# Designing a minibinder for a Spirosoma nuclear transport factor 2 family protein

The target is a nuclear transport factor 2 family protein from Spirosoma.

Target sequence: MKTNPNQGQALFQTLLDAFNQDWQTVIDLFTDDAFIEYPYAPSIGVPARLNKDNYRAHLQNILPQMPGIAFSNVRVYPLQQPYTYWAEVHGETTMPATGNLYRQDYVMFFTIAGNQFSRYREYWNPVAFLQASGQDTLTTPLLKS

Starting binder sequence: MLTDEEALDIVAHIAASSMNADAAIKELVKYGKSLSEEDKETLRKAAIDYIREQVGEKWVDRYFN

In silico complex, binder last:
Amino acid sequence: MKTNPNQGQALFQTLLDAFNQDWQTVIDLFTDDAFIEYPYAPSIGVPARLNKDNYRAHLQNILPQMPGIAFSNVRVYPLQQPYTYWAEVHGETTMPATGNLYRQDYVMFFTIAGNQFSRYREYWNPVAFLQASGQDTLTTPLLKS
Amino acid sequence: MLTDEEALDIVAHIAASSMNADAAIKELVKYGKSLSEEDKETLRKAAIDYIREQVGEKWVDRYFN
Repeated sequence: MKTNPNQGQALFQTLLDAFNQDWQTVIDLFTDDAFIEYPYAPSIGVPARLNKDNYRAHLQNILPQMPGIAFSNVRVYPLQQPYTYWAEVHGETTMPATGNLYRQDYVMFFTIAGNQFSRYREYWNPVAFLQASGQDTLTTPLLKS
Repeated sequence: MLTDEEALDIVAHIAASSMNADAAIKELVKYGKSLSEEDKETLRKAAIDYIREQVGEKWVDRYFN
């Protein structure tokens, strides 16, 4: 069976809306054994992989810092692998702790099961996050001995 | 006292709920203040293992030499 373009697009839009509601609405879109990845996060010392319970803890921390995040230019592409999608979206918000504008062009890869995310990988630019969150003193060692 | 599994769960939770590695390390130190020396060592080993696997070896070197 081929990947259904409408199912992935609808679920992704529901996720984007949920980021503006609360952490519970987001986490309820994920299967109990969901696997969440942030491949670029380790460059700034943030974990690359979270299980659902740790993703809950992350959402409880991060969502209040990105209130009213506005998403635009949503594009969702079904992949040949069943139930698997690639997505792109632009996000903008003002972070309350700094007053800085946070702009991000996200790329996501996800797999769905039973109208929930079973795998969710989110690529984001760590420099944009550091600048918006006022973490300009955060070090990112490339080579260290 | 602390088991390896309990220590790893504590580390993973602190890391997931922190803005960055510096913040996570500060919270781990704060959490460890009241632990026995044995439990502090259990927590330290769990932190090193977690950071190595989930964040990267360069971050282990940065905080634990």

Every structure and effect described here comes from computational prediction rather than measurement.

## Variant 1: A12M

Binder A12, in helix 1, only grazes target N54. In the model, does A12M tighten or loosen the complex?

Result: It loosens the modelled complex. No reliable pose emerges, so the reason is uncertain, though a long methionine may be hard to accommodate here. The starting design stays.

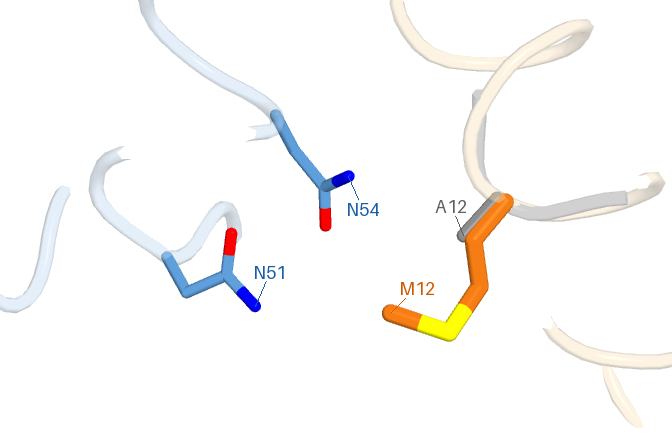
A12M near target N51 and N54, with the old side chain gray, the new one orange and target residues blue. Here and below, any dashes link polar atoms that lie close in one sampled model; the text counts only contacts that most of the models share.

## Variant 2: N20S

Binder N20, in the loop after helix 1, hydrogen bonds to target Q135 and rests against Q135 and L138. Can the N20S variant out-bind the starting design?

Result: No, it is predicted to roughly tie. The shorter serine only brushes target I44, G45, V46 and Q135. Binder M19 trades target Q65 for W124, while binder E53 and Q54 each lose a hydrogen bond to target R49. The asparagine's contacts seem dispensable, but the substitution is not kept.

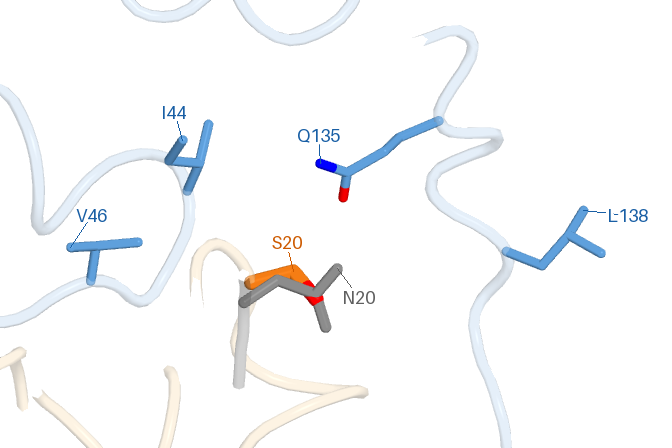
N20S with target I44, V46, Q135 and L138.

## Variant 3: A21V

Binder A21, in helix 2, lies against target G45. Briefly, what does A21V do to binding?

Result: It has essentially no predicted effect. Valine keeps the contact and adds a backbone hydrogen bond to G45, but binder A16 and S17 lose hydrogen bonds to target H58 and N61. Gains and losses may cancel, and alanine stays.

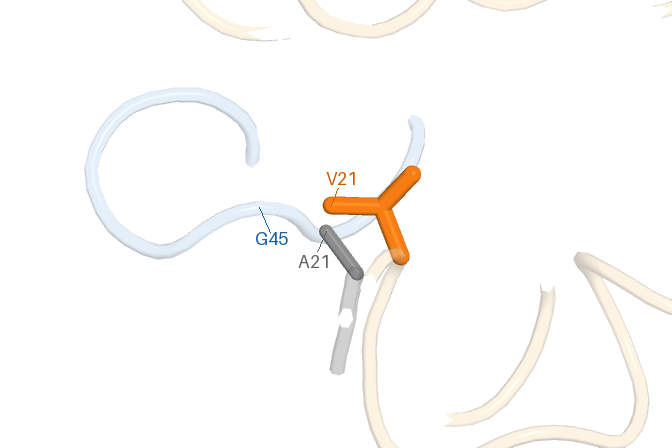
A21V beside target G45.

## Variant 4: A16F

Binder A16, in helix 1, nestles against target N54 and makes a backbone hydrogen bond with H58. Would you expect A16F to hold the target more firmly than the starting design does?

Result: No, far less firmly in the prediction. The model finds no dependable pose. Alanine already reaches the target helix, so an aromatic ring probably has no room. The substitution is dropped.

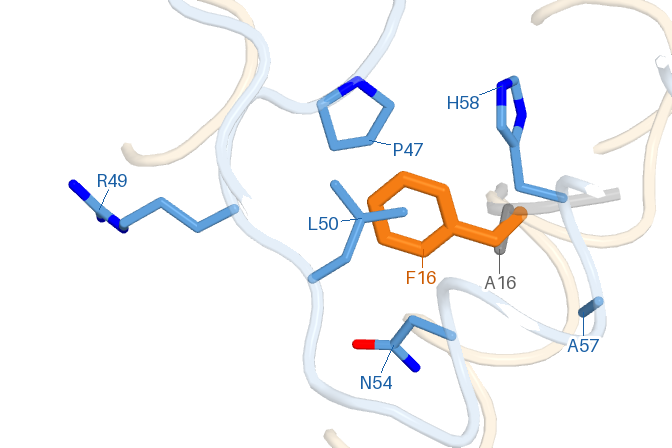
A16F among target P47, R49, L50, N54, A57 and H58.

## Variant 5: V55L

Binder V55, in helix 3, contacts target P42, G45, V46 and P47. What happens to binding when the binder carries V55L?

Result: Predicted binding improves greatly. Leucine touches P42, G45 and V46, but not P47. Binder A21 gains a backbone hydrogen bond to G45, binder Q54 rearranges its hydrogen bonds to A48 and R49, and binder R62 leaves target T139. Leucine's extra reach may fit this largely nonpolar patch better and reseat the binder. This becomes the best design so far.

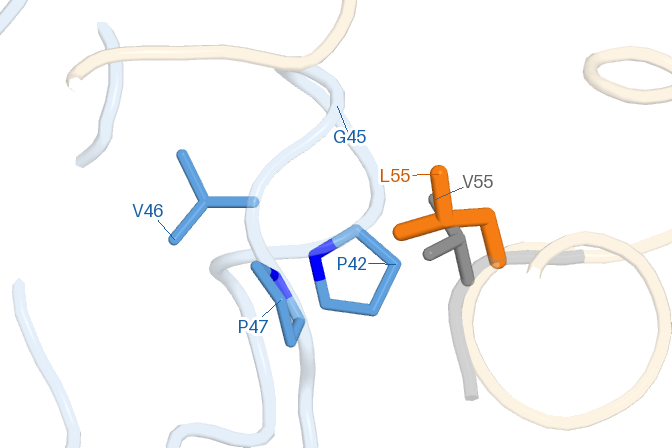
V55L against target P42, G45, V46 and P47.

## Variant 6: A12M

With L55 in place, binder A12 still makes only glancing contact with target N54. What would you predict for complex formation with A12M on this background?

Result: Complex formation is predicted to be disfavoured. Methionine now settles against N54, yet the added contact does not pay, perhaps because a polar amide is a poor partner for a greasy side chain. Alanine stays.

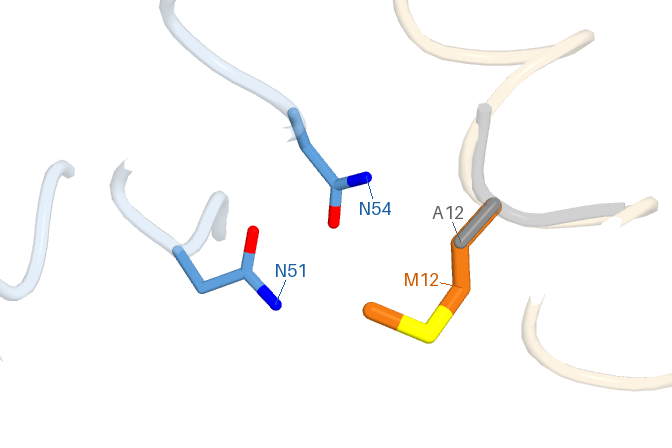
A12M beside target N51 and N54.

## Variant 7: E53W

Binder E53, in helix 3, forms a salt bridge and a backbone hydrogen bond with target R49. Does E53W tighten or loosen the modelled complex?

Result: It loosens the complex in the model. Tryptophan keeps the backbone bond and leans on R49, but cannot form the salt bridge. Aromatic rings often pair well with arginine, yet here the charge seems to be worth more. The substitution is discarded.

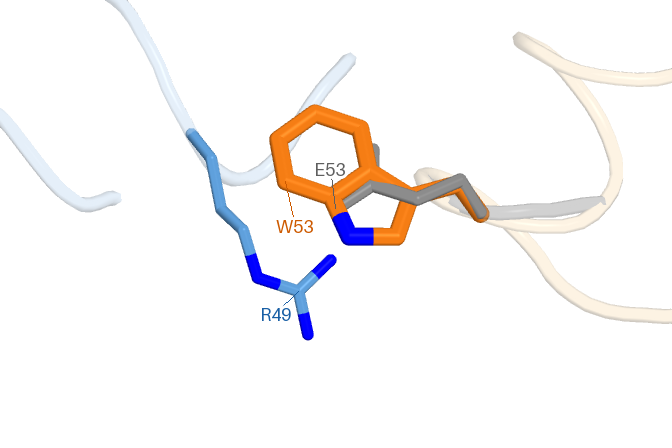
E53W next to target R49.

## Variant 8: Q54K

Binder Q54, in helix 3, hydrogen bonds to the backbone of target A48 and R49 and lies along R49. Can the Q54K variant out-bind the best design so far?

Result: No, it is predicted to fall far short, and no trustworthy pose is found. Glutamine's amide can both donate and accept hydrogen bonds, whereas lysine's side chain only donates and would bring a positive charge near R49. Either difference could be responsible. Glutamine stays.

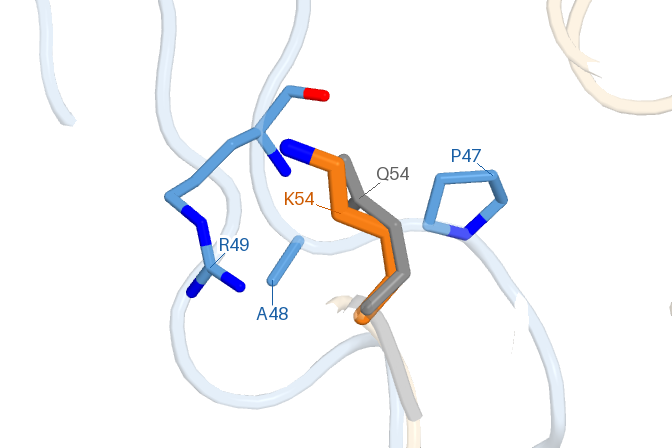
Q54K laid onto the earlier design's pose, with target P47, A48 and R49.

## Variant 9: A16S

Binder A16 still touches target N54 and bonds through the backbone with H58. In brief, how does A16S affect binding?

Result: Predicted binding is about the same. Serine keeps the N54 contact, while the H58 bond disappears at no apparent cost. Together with A16F, this suggests that small size is what matters here. The substitution is not carried forward.

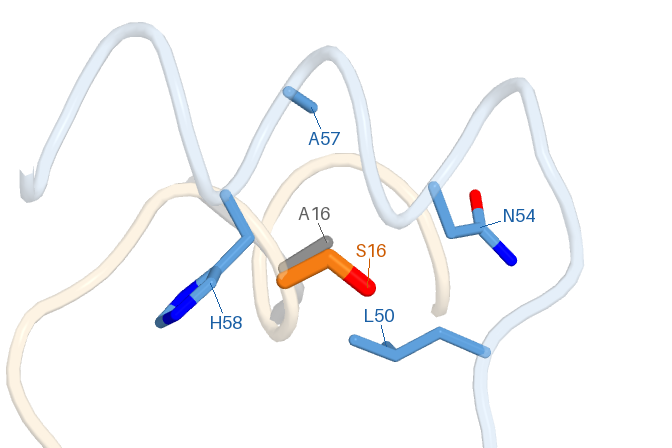
A16S with target L50, N54, A57 and H58.

## Variant 10: A12E

Binder A12 sits just within reach of target N54. Do you think A12E leaves the target bound more firmly than the best design so far does?

Result: No, less firmly according to the model. Glutamate also only skims N54, so the contacts do not explain the loss. Since methionine also fared worse, the position may prefer a small residue. Alanine is retained.

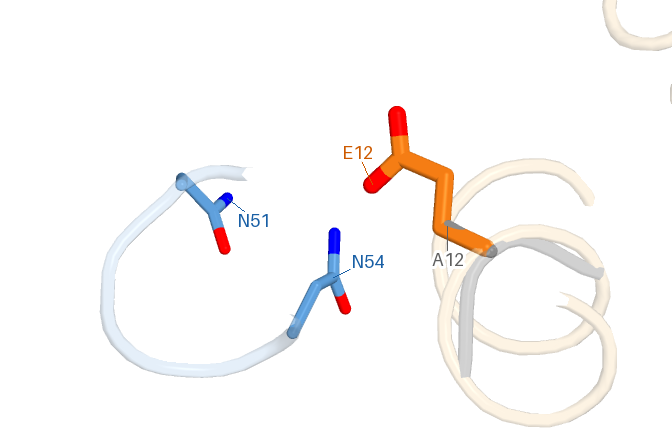
A12E near target N51 and N54.

## Variant 11: E53D

Binder E53 holds target R49 through its salt bridge and backbone hydrogen bond. What becomes of binding when the binder carries E53D?

Result: Binding is predicted to improve. Aspartate makes the same two interactions, so the contacts alone do not show why. A shorter, less flexible acid may give up less freedom on pairing with arginine. The best design so far now carries V55L and E53D.

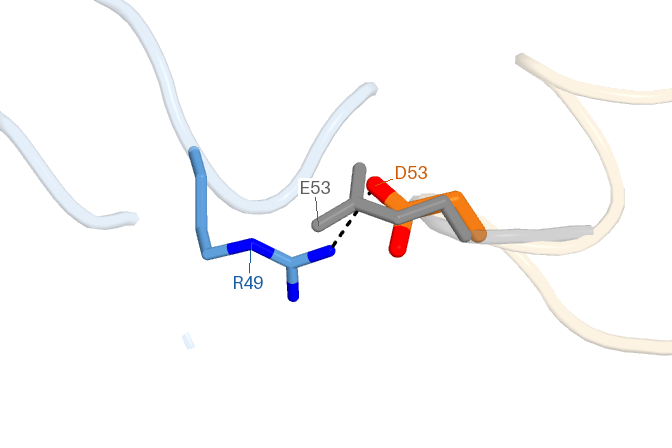
E53D next to target R49.

## Variant 12: Y50F

Binder Y50, in helix 3, rests on target P47. How would you predict Y50F to affect complex formation?

Result: Complex formation is predicted to be strongly disfavoured. Phenylalanine still rests on P47, so the contacts leave the drop unexplained. The only chemical difference is tyrosine's hydroxyl, which might help organise the binder itself. Tyrosine stays.

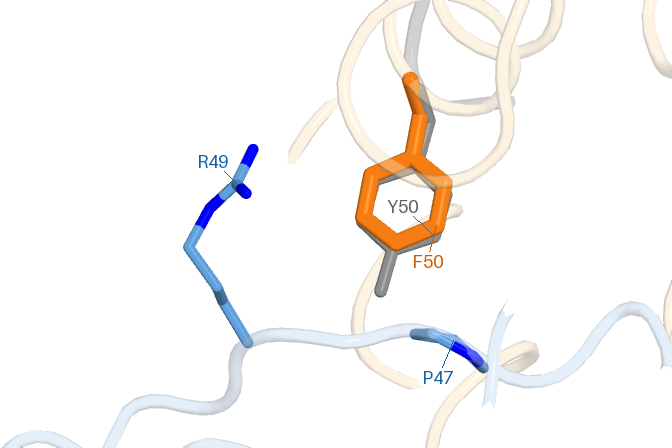
Y50F with target P47 and R49.

## Variant 13: A16F

In the design carrying L55 and D53, binder A16 keeps its contact with target N54 and its backbone bond with H58. Does A16F tighten or loosen this modelled complex?

Result: It greatly loosens the predicted complex, and again no convincing pose appears. The changes in helix 3 do not seem to have made room for a ring here. The substitution is set aside.

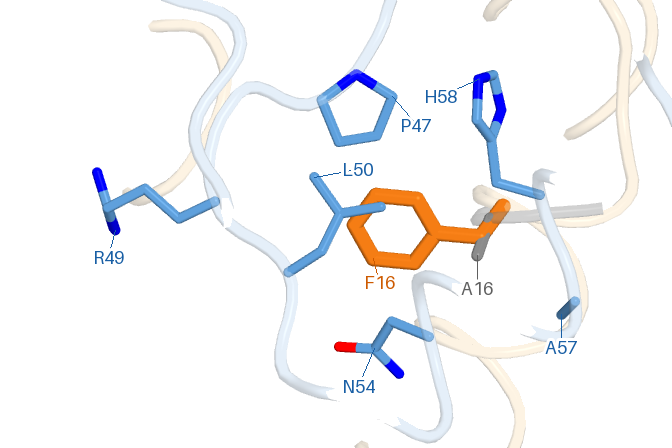
A16F among target P47, R49, L50, N54, A57 and H58.

## Variant 14: D53Y

Binder D53 pairs with target R49 by a salt bridge and a backbone hydrogen bond. Can the D53Y variant out-bind the best design so far?

Result: No, it falls short in the prediction. Like tryptophan, tyrosine keeps the backbone bond but replaces the salt bridge with packing. Binder Q54 takes over from Y50 at target P47, and binder A16 loses its H58 bond. Both aromatic results point to a preference for negative charge, and aspartate stays.

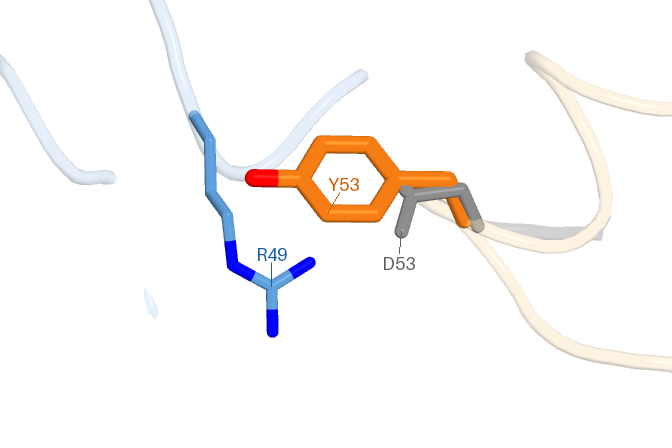
D53Y next to target R49.

## Variant 15: L55F

Binder L55 sits against target P42, G45 and V46. What does L55F do to binding?

Result: It sharply impairs predicted binding. Phenylalanine touches all three residues and P47 too, but binder Y50 loses P47 and binder W59 loses its hydrogen bond to P42. The ring probably crowds its neighbours. Leucine, between valine and phenylalanine in size, appears to fit best and is kept.

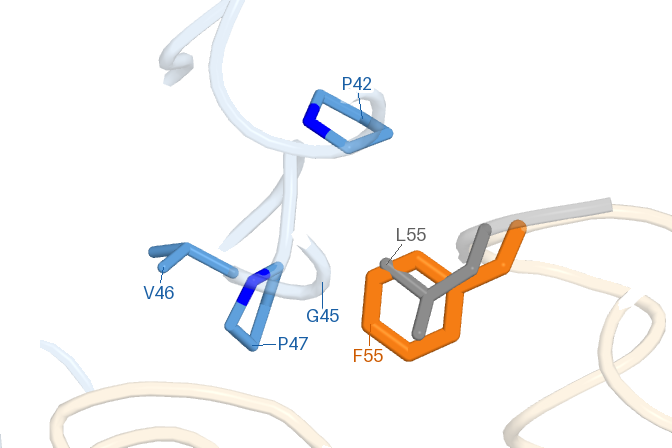
L55F against target P42, G45, V46 and P47.

## Variant 16: W59Y

Binder W59, in helix 4, hydrogen bonds to the backbone of target P42 and covers I44 and G45. Would you expect W59Y to grip the target more firmly than the best design so far?

Result: No, the modelled grip is weaker. Tyrosine hydrogen bonds to the backbone of P42, S43 and G45 and still touches G45, but loses I44, while binder M19 loses target Q65. Tryptophan's broad nonpolar face may count for more than the extra hydrogen bonds. It stays.

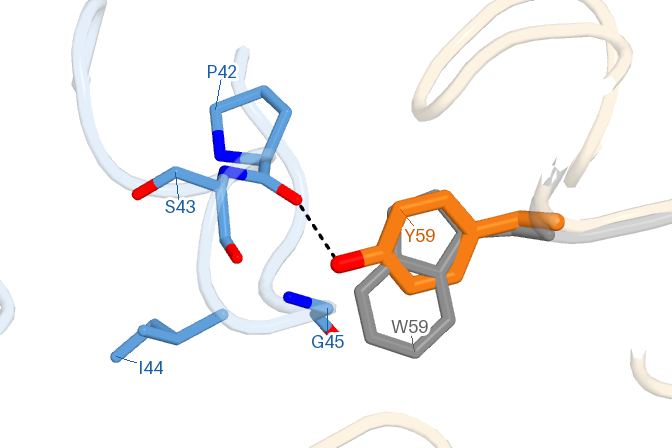
W59Y with target P42, S43, I44 and G45.

## Variant 17: H13E

Binder H13, in helix 1, lightly brushes target N54 and A57. What happens to binding when the binder carries H13E?

Result: Predicted binding improves. Glutamate forms a salt bridge with target R56, although it also comes close to the negatively charged D53 of the target. The attraction apparently outweighs the repulsion. H13E joins V55L and E53D in the best design so far.

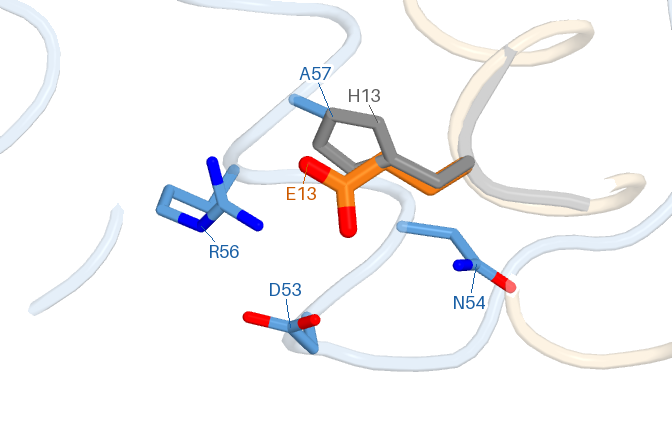
H13E with target D53, N54, R56 and A57.

## Variant 18: A15M

Binder A15, in helix 1, makes only marginal contact with target P47. What outcome would you predict for complex formation with A15M?

Result: Complex formation is predicted to be favoured. Methionine reaches P47 and packs against it. Binder Q54 also gains contact with P47, while binder Y50 loses it and binder A16 loses its H58 bond. A flexible, nonpolar side chain plausibly suits the proline ring. The substitution is kept.

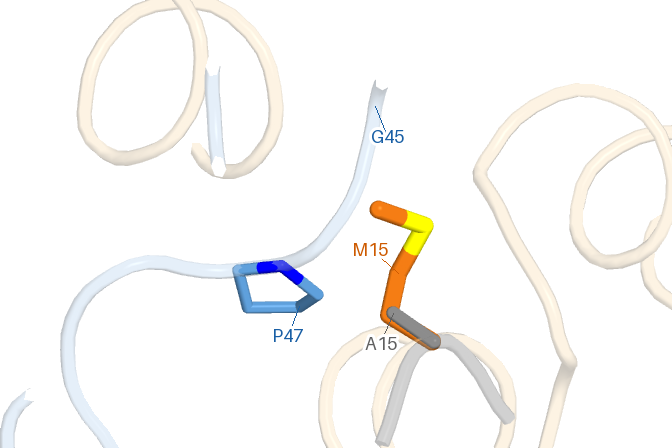
A15M with target G45 and P47.

## The final design

The best design overall carries H13E, A15M, E53D and V55L. It is predicted to bind far better than the starting design, and its interface is modelled with confidence.

Final binder sequence: MLTDEEALDIVAEIMASSMNADAAIKELVKYGKSLSEEDKETLRKAAIDYIRDQLGEKWVDRYFN

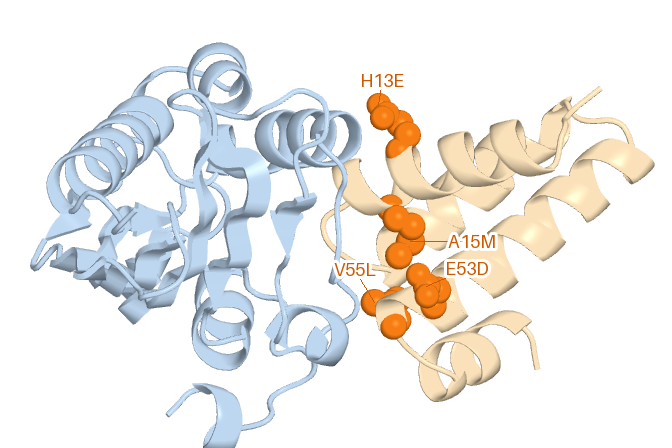
The whole final complex, with the target pale blue, the binder pale orange and the side chains that differ from the start as orange spheres.

## What this target wants from a binder

The predictions favour well-fitted nonpolar side chains along the target's stretch from P42 to P47: leucine at binder position 55, tryptophan at 59 and methionine at 15. They also favour acids facing the target's arginines, with binder D53 opposite R49 and binder E13 opposite R56. Binder Q54, which bonds to the backbone of target A48 and R49, is worth preserving, as is binder Y50, although its role is unclear.

Binder position 16 appears to need a small residue such as alanine or serine, and alanine is the best of those tried at 12. Positions 20 and 21 tolerate serine and valine respectively, without predicted gain. Binder S17 against target A57 and binder M19 against target Q65 and F129 complete the interface, but remain untested.

In the binder, the predictions argue most strongly against phenylalanine at 16, 50 or 55 and lysine at 54. They also discourage aromatic residues at 53, tyrosine at 59, and methionine or glutamate at 12.